The target is the HTH-type transcriptional repressor FabR from Hyphomicrobiales: MAGLQKAKSEETHRRVLEAAISAVEAGGLDAVNIRKIAAEAGYSVGSVYKHFGDQDELLLAVNSVTLGRIREKMSEAIDQADDPVVQMKVLAQTYLDFARANRNLWTTLFAHQLPEDKAVPEEHIQENISLLEFIAVPLKALNPDLEDNFLAARTRTCFAAVHGLVTISLEARFVGLSGEEIDREMMYLVERLSGR

The starting design is a 77-residue minibinder: SESAYGFTLKELAHNPLFTALLGFNAEQKEALRRAVDAKTIEEVDELMEFAKREGDPILQSLIATARERLAEKLAAQ

Backbone model:
Amino acid sequence: MAGLQKAKSEETHRRVLEAAISAVEAGGLDAVNIRKIAAEAGYSVGSVYKHFGDQDELLLAVNSVTLGRIREKMSEAIDQADDPVVQMKVLAQTYLDFARANRNLWTTLFAHQLPEDKAVPEEHIQENISLLEFIAVPLKALNPDLEDNFLAARTRTCFAAVHGLVTISLEARFVGLSGEEIDREMMYLVERLSGR
Amino acid sequence: SESAYGFTLKELAHNPLFTALLGFNAEQKEALRRAVDAKTIEEVDELMEFAKREGDPILQSLIATARERLAEKLAAQ
């Protein structure tokens, strides 16, 4: 009986999370509606709150899935390359490709803000840092004498530059890049970031 | 599920790159290392007071996690 209840509880958690992911994919952060998600998953609103204490916890779980998908793509891409400059390029291209193909999930990563009184789960912290570590590895190979504090700052700088180009271009701002121009100029940017 | 890389908080607290990527200064790194290695709740609570004075919510969250895990370990003895 305990094993069956655990299996049902895990199924409920999965189905609610899947419904929330689908809602974000279709309409972004603002599409998250607990009543609609409960109905879509086939559960009561009370049952949803049992698994996700509030809407912020549900959105954190959605964002964790998004980060996991990005991590899988980056791991696959970097496994195809041994040269650190090529690794930097494939990581940036992977990020751009993910953001374009998953616009609403990607946007929700940055649009969701926790209340100041809500603790950030350790798992979520690790998930974010692990993505930065993908950049830090080839940067260390390119700059083997950088101390960890400088390497960490350079890693965050490289991410900020790539993220900025993607954000401006996908938000259709008049200064953004479009079409193949984005892909070409991303490679130009990353080449400059990979200089020693 | 568990963390993306399966590392424990103790392993990550002693990882210089991980703590640098969090933006921690030397005192914050030391506070986290001490919290995950602490043998008493009182020591962790002192480190939490430091984290509150620093005003860093990520450091507070990680020290709170370390406290929770120590309390579980002590209760199991």

The site on the target comprises a loop from Leu114 to Val120, a helical stretch from Glu122 to Ala136, another from Asp148 to Arg156, and nearby Arg71. It mixes hydrophobic side chains with polar and charged ones.

All structures and binding outcomes described here are computed predictions, not measurements. Each trial edits the working design, meaning the best binder so far, and is judged against it.

## Trial 1: position 29

With lysine 29 to leucine in place, the binder is predicted to underperform the working design. The edit removes a positive charge from binder helix 3. Neither the starting design nor this variant can be placed reliably on the target, so contacts cannot explain the decline. Lys29 stays.

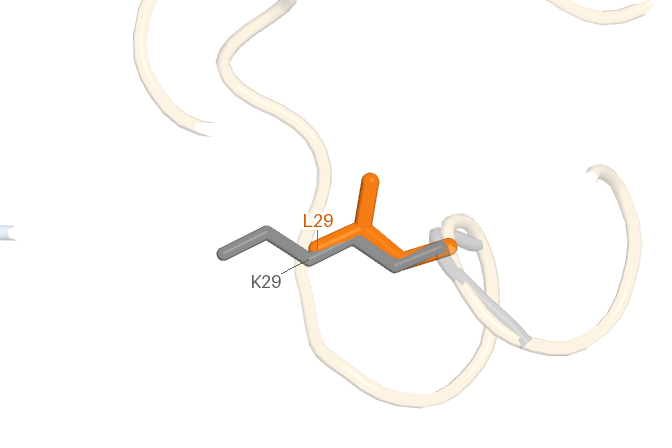
Lysine 29 to leucine, with the old binder laid onto the new pose, the old side chain gray and the new one orange; target residues, blue in close-ups, are too distant to appear. The close-ups each come from a single predicted structure, whose polar contacts are dashed; only those that persist from model to model count as bonds in the text.

## Trial 2: position 9

For leucine 9 to phenylalanine, the computed verdict on binding is unfavorable. This position in binder helix 1 remains hydrophobic but takes on a larger, flat ring. The binding geometry is still uncertain, leaving the cause open, and Leu9 is retained.

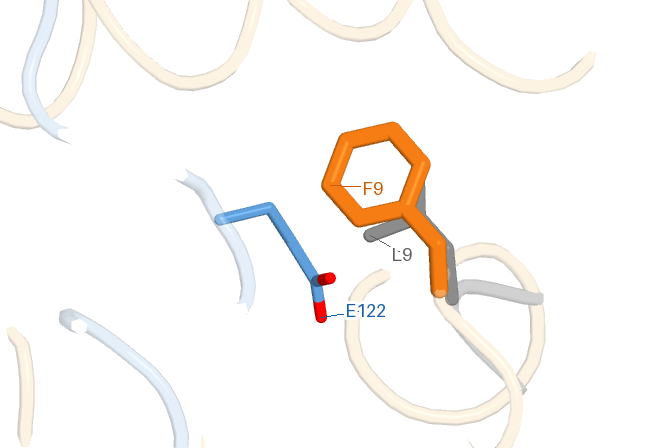
Leucine 9 to phenylalanine, beside the target's Glu122.

## Trial 3: position 61

Changing serine 61 to leucine compromises predicted affinity. A small hydroxyl side chain in binder helix 5 gives way to a bulkier hydrocarbon. Either size or lost polarity could matter, but there is no dependable pose to tell them apart. The edit is dropped.

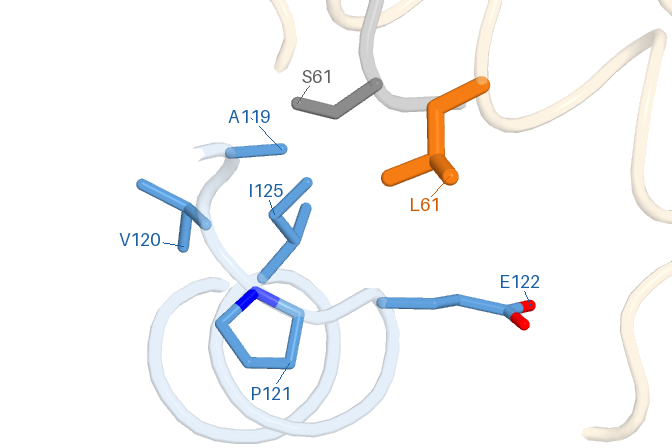
Serine 61 to leucine, with the target's Ala119, Val120, Pro121, Glu122 and Ile125.

## Trial 4: position 58

Isoleucine 58 to valine is expected to be neutral for binding. The side chain, in binder helix 5, loses one carbon but remains branched and hydrophobic, which may be why little changes. Its contacts are unresolved, and Ile58 stays.

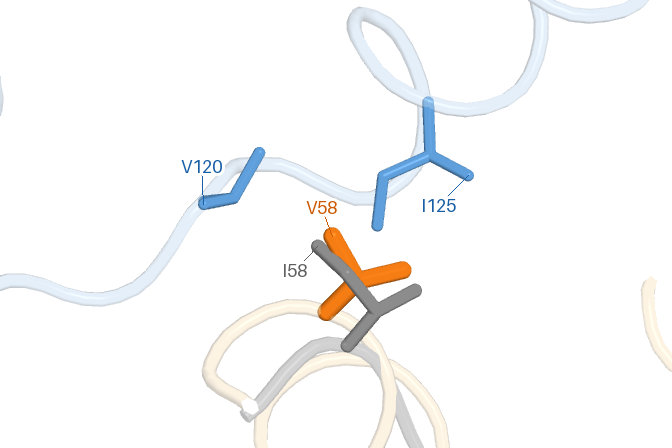
Isoleucine 58 to valine, near the target's Val120 and Ile125.

## Trial 5: position 22

With leucine 22 to tryptophan, the modelled complex is likely looser than that of the working design. The large indole ring may be hard to accommodate on binder helix 2, although the placement is too uncertain to show a clash. Leu22 is kept.

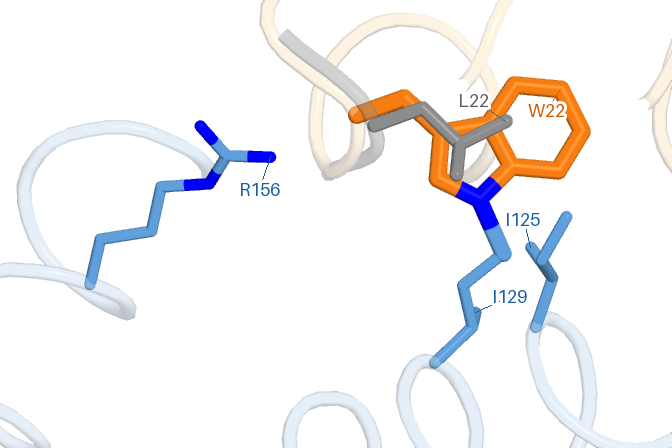
Leucine 22 to tryptophan, with the target's Ile125, Ile129 and Arg156.

## Trial 6: positions 21 and 61

Carrying leucine 21 to glutamate and serine 61 to tyrosine, the binder is predicted to fall short of the working design. Binder helix 2 gains a negative charge and helix 5 an aromatic ring. No reliable pose emerges, and neither edit can be blamed alone. Both are dropped.

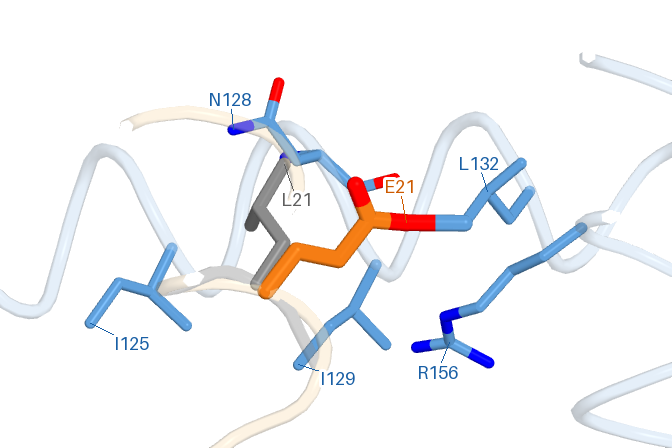
Leucine 21 to glutamate, with the old binder laid onto the new pose near the target's Ile125, Ile129, Leu132 and Arg156.

## Trial 7: positions 7 and 16

For phenylalanine 7 to serine together with proline 16 to histidine, the predicted effect on binding is unfavorable. A binder loop loses an aromatic side chain, and helix 2 loses a backbone constraint. Their effects cannot be separated or traced to contacts, and neither edit is kept.

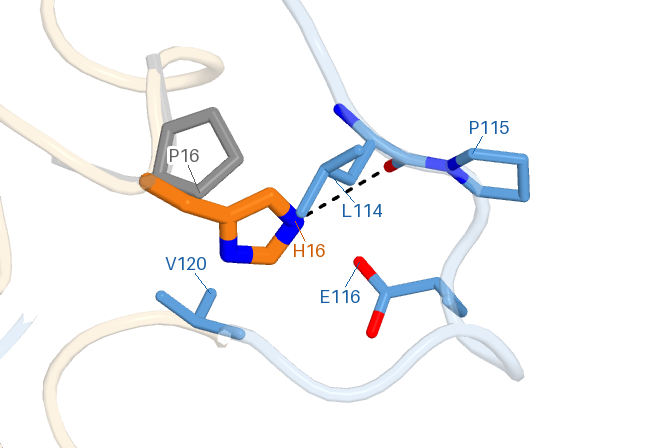
Proline 16 to histidine, with the old binder laid onto the new pose beside the target's Leu114, Pro115, Glu116 and Val120.

## Trial 8: position 20

The alanine 20 to isoleucine edit lowers computed affinity. Isoleucine is bulkier and less helix-favoring than alanine, and either property might count against it in binder helix 2. The interface remains too uncertain to say, and Ala20 stays.

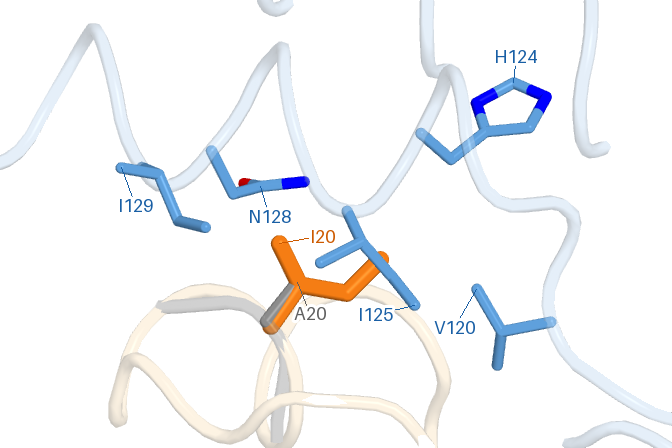
Alanine 20 to isoleucine, with the old binder laid onto the new pose near the target's His124, Ile125, Asn128 and Ile129.

## Trial 9: position 62

Leucine 62 to isoleucine is expected to be detrimental to binding. The edit preserves size and hydrophobicity but moves the branch point closer to the backbone of binder helix 5. Shape may therefore matter here, though no trustworthy contacts confirm it. Leu62 is retained.

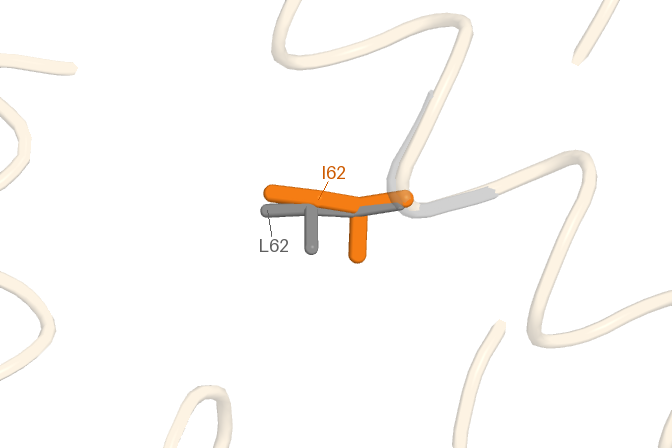
Leucine 62 to isoleucine, with the old binder laid onto the new pose and no target residue close enough to draw.

## Trial 10: positions 2 and 12

The complex bearing glutamate 2 to alanine and leucine 12 to histidine is predicted to be about as tight as that of the working design. Ala2, in a binder loop, makes no lasting contact. His12, in helix 1, rests against the target's Gln126 and hydrogen-bonds to it. Despite this plausible polar pairing, the edits bring no net gain, so the starting sequence remains the working design.

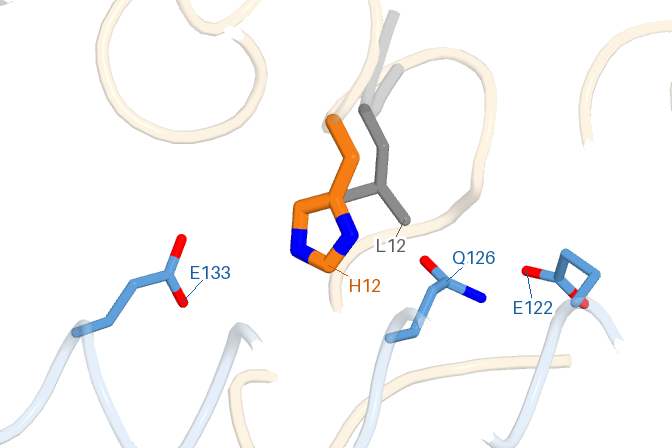
Leucine 12 to histidine, with the target's Glu122, Gln126 and Glu133.

## Trial 11: position 18

With phenylalanine 18 to arginine in place, the binder is predicted to outbind the working design. Where the earlier placement was uncertain, Arg18 in binder helix 2 now lies against the target's Ile129 and Glu133 and forms a salt bridge with the latter.

Arginine suits such a boundary because its hydrocarbon stem can cover a hydrophobic residue while its charged tip reaches an adjacent acid. Phenylalanine offers no such charge, so the salt bridge plausibly helps fix the binder's orientation. The edit is carried forward.

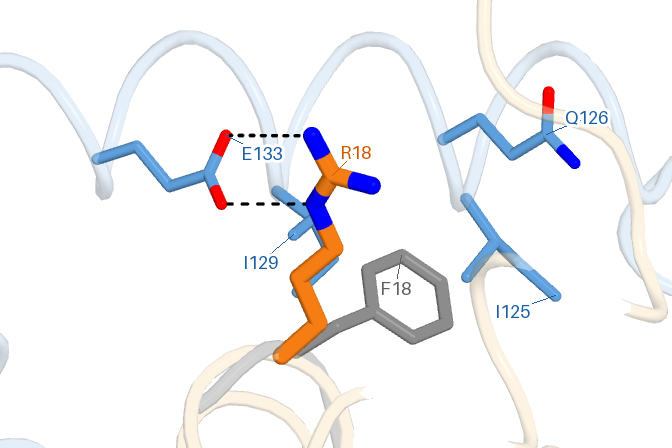
Phenylalanine 18 to arginine, with the target's Ile125, Gln126, Ile129 and Glu133.

## Trial 12: position 4

For alanine 4 to proline, the computed verdict on binding is neutral. Ala4, in a binder loop, only grazes the target's Arg71, and proline holds no persistent contact. Little seems to depend on that marginal touch, and Ala4 stays.

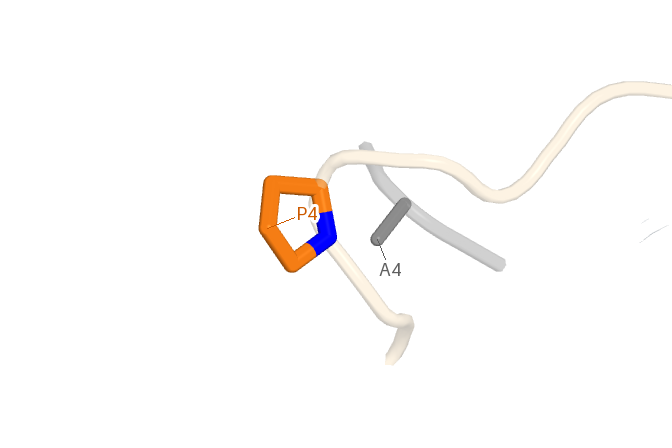
Alanine 4 to proline, with the old binder laid onto the new pose and no target residue within drawing range.

## Trial 13: positions 21 and 22

Leucine 21 to arginine combined with leucine 22 to lysine severely compromises predicted affinity. In the working design, Leu21 of binder helix 2 nestles among the target's Ile129, Leu132, Ala152 and Thr155, and its backbone hydrogen-bonds to Arg156. Neighboring Leu22 also covers the target's Ile129.

After the edits, the binder has no well-defined placement. Burying two positive charges against this largely nonpolar patch, close to a target arginine, is probably costly, though each edit's share is unknown. Both leucines stay.

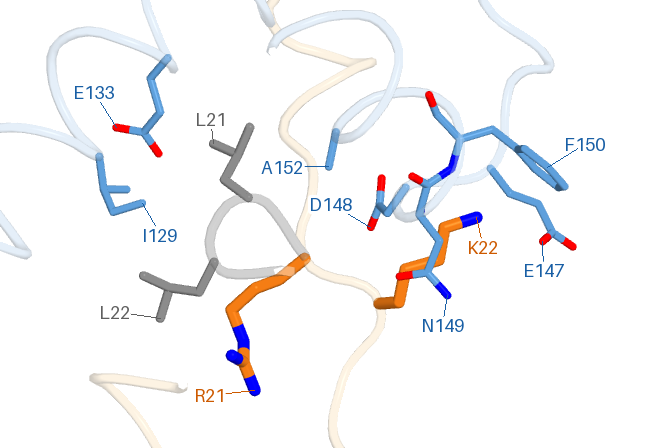
Leucine 21 to arginine and leucine 22 to lysine, with the variant laid onto the earlier pose near the target's Ile129, Glu133, Asp148, Asn149 and Ala152.

## Trial 14: position 60

Glutamine 60 to arginine is expected to benefit binding. Gln60, in binder helix 5, has no consistent partner, whereas the longer arginine donates a hydrogen bond to the backbone of Glu116 in the target's loop.

Packing also shifts elsewhere. The binder's Leu12, Leu22 and Ser61 gain contact with the target's Ile129, Ile125 and Val120, respectively. Its Leu9 and Leu62 no longer pack against the target's Glu122, and its Leu21 leaves Ile129. The improvement may reflect this resettling as well as the new bond. Arg60 joins the working design.

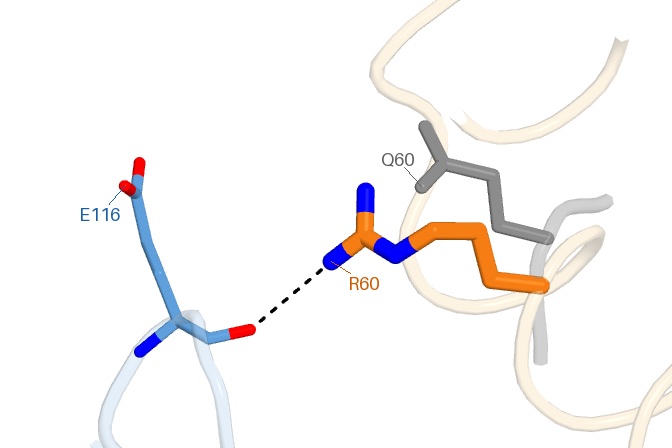
Glutamine 60 to arginine, beside the target's Glu116.

## Trial 15: position 57

With proline 57 to arginine, the modelled complex is likely tighter than that of the working design. Pro57, in binder helix 5, merely brushes the target's Glu116. Arginine extends along the target's Leu114, Glu116 and Val120 and hydrogen-bonds to the backbones of Leu114 and Pro115.

Loops often leave carbonyl oxygens exposed, and arginine can donate hydrogen bonds to several at once, which proline cannot. That match probably underlies the gain, and the edit is kept.

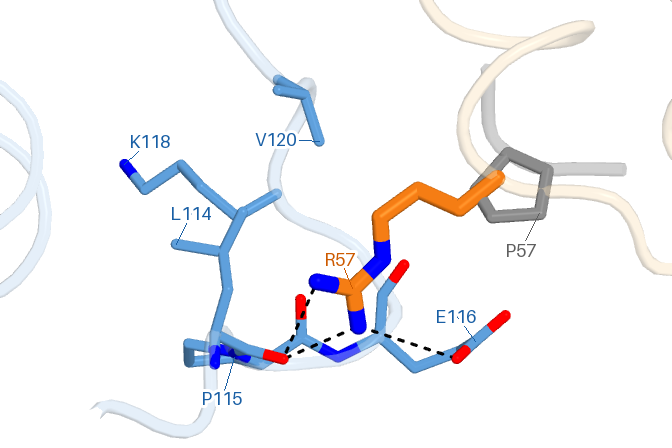
Proline 57 to arginine, with the target's Leu114, Pro115, Glu116, Lys118 and Val120.

## Trial 16: positions 5 and 64

With tyrosine 5 to glycine and alanine 64 to lysine, the binder is predicted to outperform the working design. Tyr5, in a binder loop, lies against the target's Arg71 and Glu127 and hydrogen-bonds to Glu127. Glycine gives up these contacts and bonds through its backbone to the target's Ser130. In helix 5, Ala64 has no regular contact, while lysine just reaches the target's Ala119.

Glycine may let the loop settle differently, and lysine may complement the acidic site, but neither edit can be credited alone. Both are carried forward.

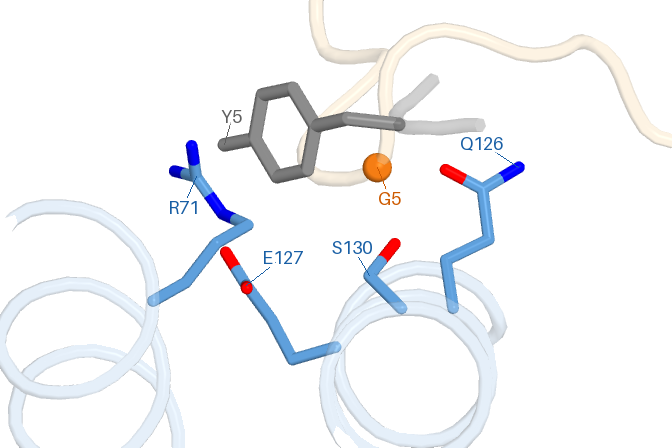
Tyrosine 5 to glycine, with the target's Arg71, Gln126, Glu127 and Ser130.

## Trial 17: position 2

Glutamate 2 to asparagine leaves predicted affinity essentially unchanged. Neither side chain engages the target persistently from this binder loop. The hydrogen bond between the binder's Gly5 and the target's Ser130 disappears without evident cost, suggesting that it contributes little. Glu2 stays.

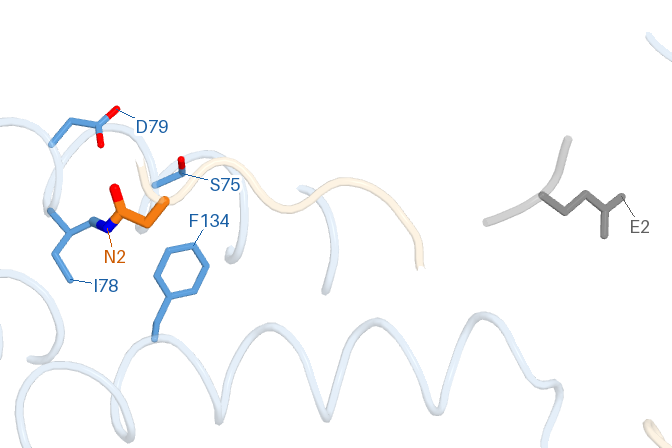
Glutamate 2 to asparagine, with the old binder laid onto the new pose near the target's Ser75, Ile78, Asp79 and Phe134.

## Trial 18: position 21

Leucine 21 to glutamine is expected to be detrimental to binding. From binder helix 2, leucine contacts the target's Leu132, Glu133, Ala152 and Thr155. Glutamine retains the packing against Leu132 and Ala152 only. Its backbone gains a hydrogen bond to the target's Arg156, and the binder's Ala20 now meets the target's Asn149, but these apparently do not compensate.

The likely cost is a polar amide in a hydrophobic patch, which also fits the paired trials that put glutamate or arginine here. Leu21 is retained.

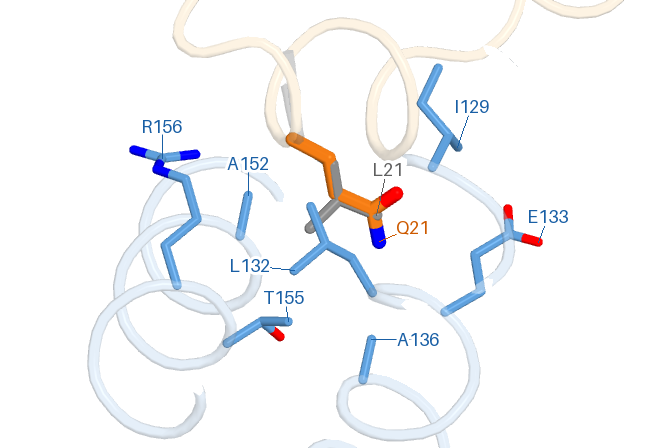
Leucine 21 to glutamine, with the target's Leu132, Glu133, Ala152, Thr155 and Arg156.

## The resulting design

The best design is that of trial 16: SESAGGFTLKELAHNPLRTALLGFNAEQKEALRRAVDAKTIEEVDELMEFAKREGDRILRSLIKTARERLAEKLAAQ

It carries tyrosine 5 to glycine, phenylalanine 18 to arginine, proline 57 to arginine, glutamine 60 to arginine and alanine 64 to lysine. It is predicted to bind far better than the starting design, and its interface is modelled with confidence.

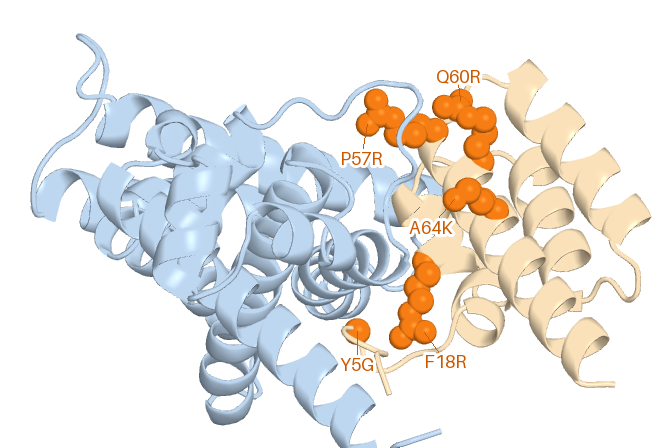
The whole final complex, with the target pale blue, the binder pale orange and the side chains that differ from the start as orange spheres.

## What the target wants from a binder

The predictions favor a hydrophobic center of medium-sized aliphatic side chains. The binder's Leu21 sits against the target's Leu132, Ala152 and Thr155, while its Leu12, Leu22, Ile58 and Leu62 together cover the target's Val120, Ile125 and Ile129. The small, polar Ser61 of the binder fits against the target's loop and hydrogen-bonds to the backbone of Val120.

Around this center, they favor arginine wherever it can reach an acid or exposed backbone. Binder Arg18 pairs with the target's Glu133, and in the final complex binder Arg57 and Arg60 both bond to the target loop's backbone and form salt bridges with Glu116. The unedited Arg69 likewise pairs with the target's Glu122. Gly5 and Lys64 in the binder are supported only as a pair, and the edits tried at positions 2 and 4 make little difference.

The predictions argue most clearly against polar or charged side chains at binder position 21, especially positive charges at 21 and 22 together. They also disfavor added bulk at 9, 20, 22 and 61, isoleucine at 62, and leucine in place of Lys29, which ultimately hydrogen-bonds to the target's Asn149. These latter cautions come from variants with uncertain poses, so their structural basis is less secure.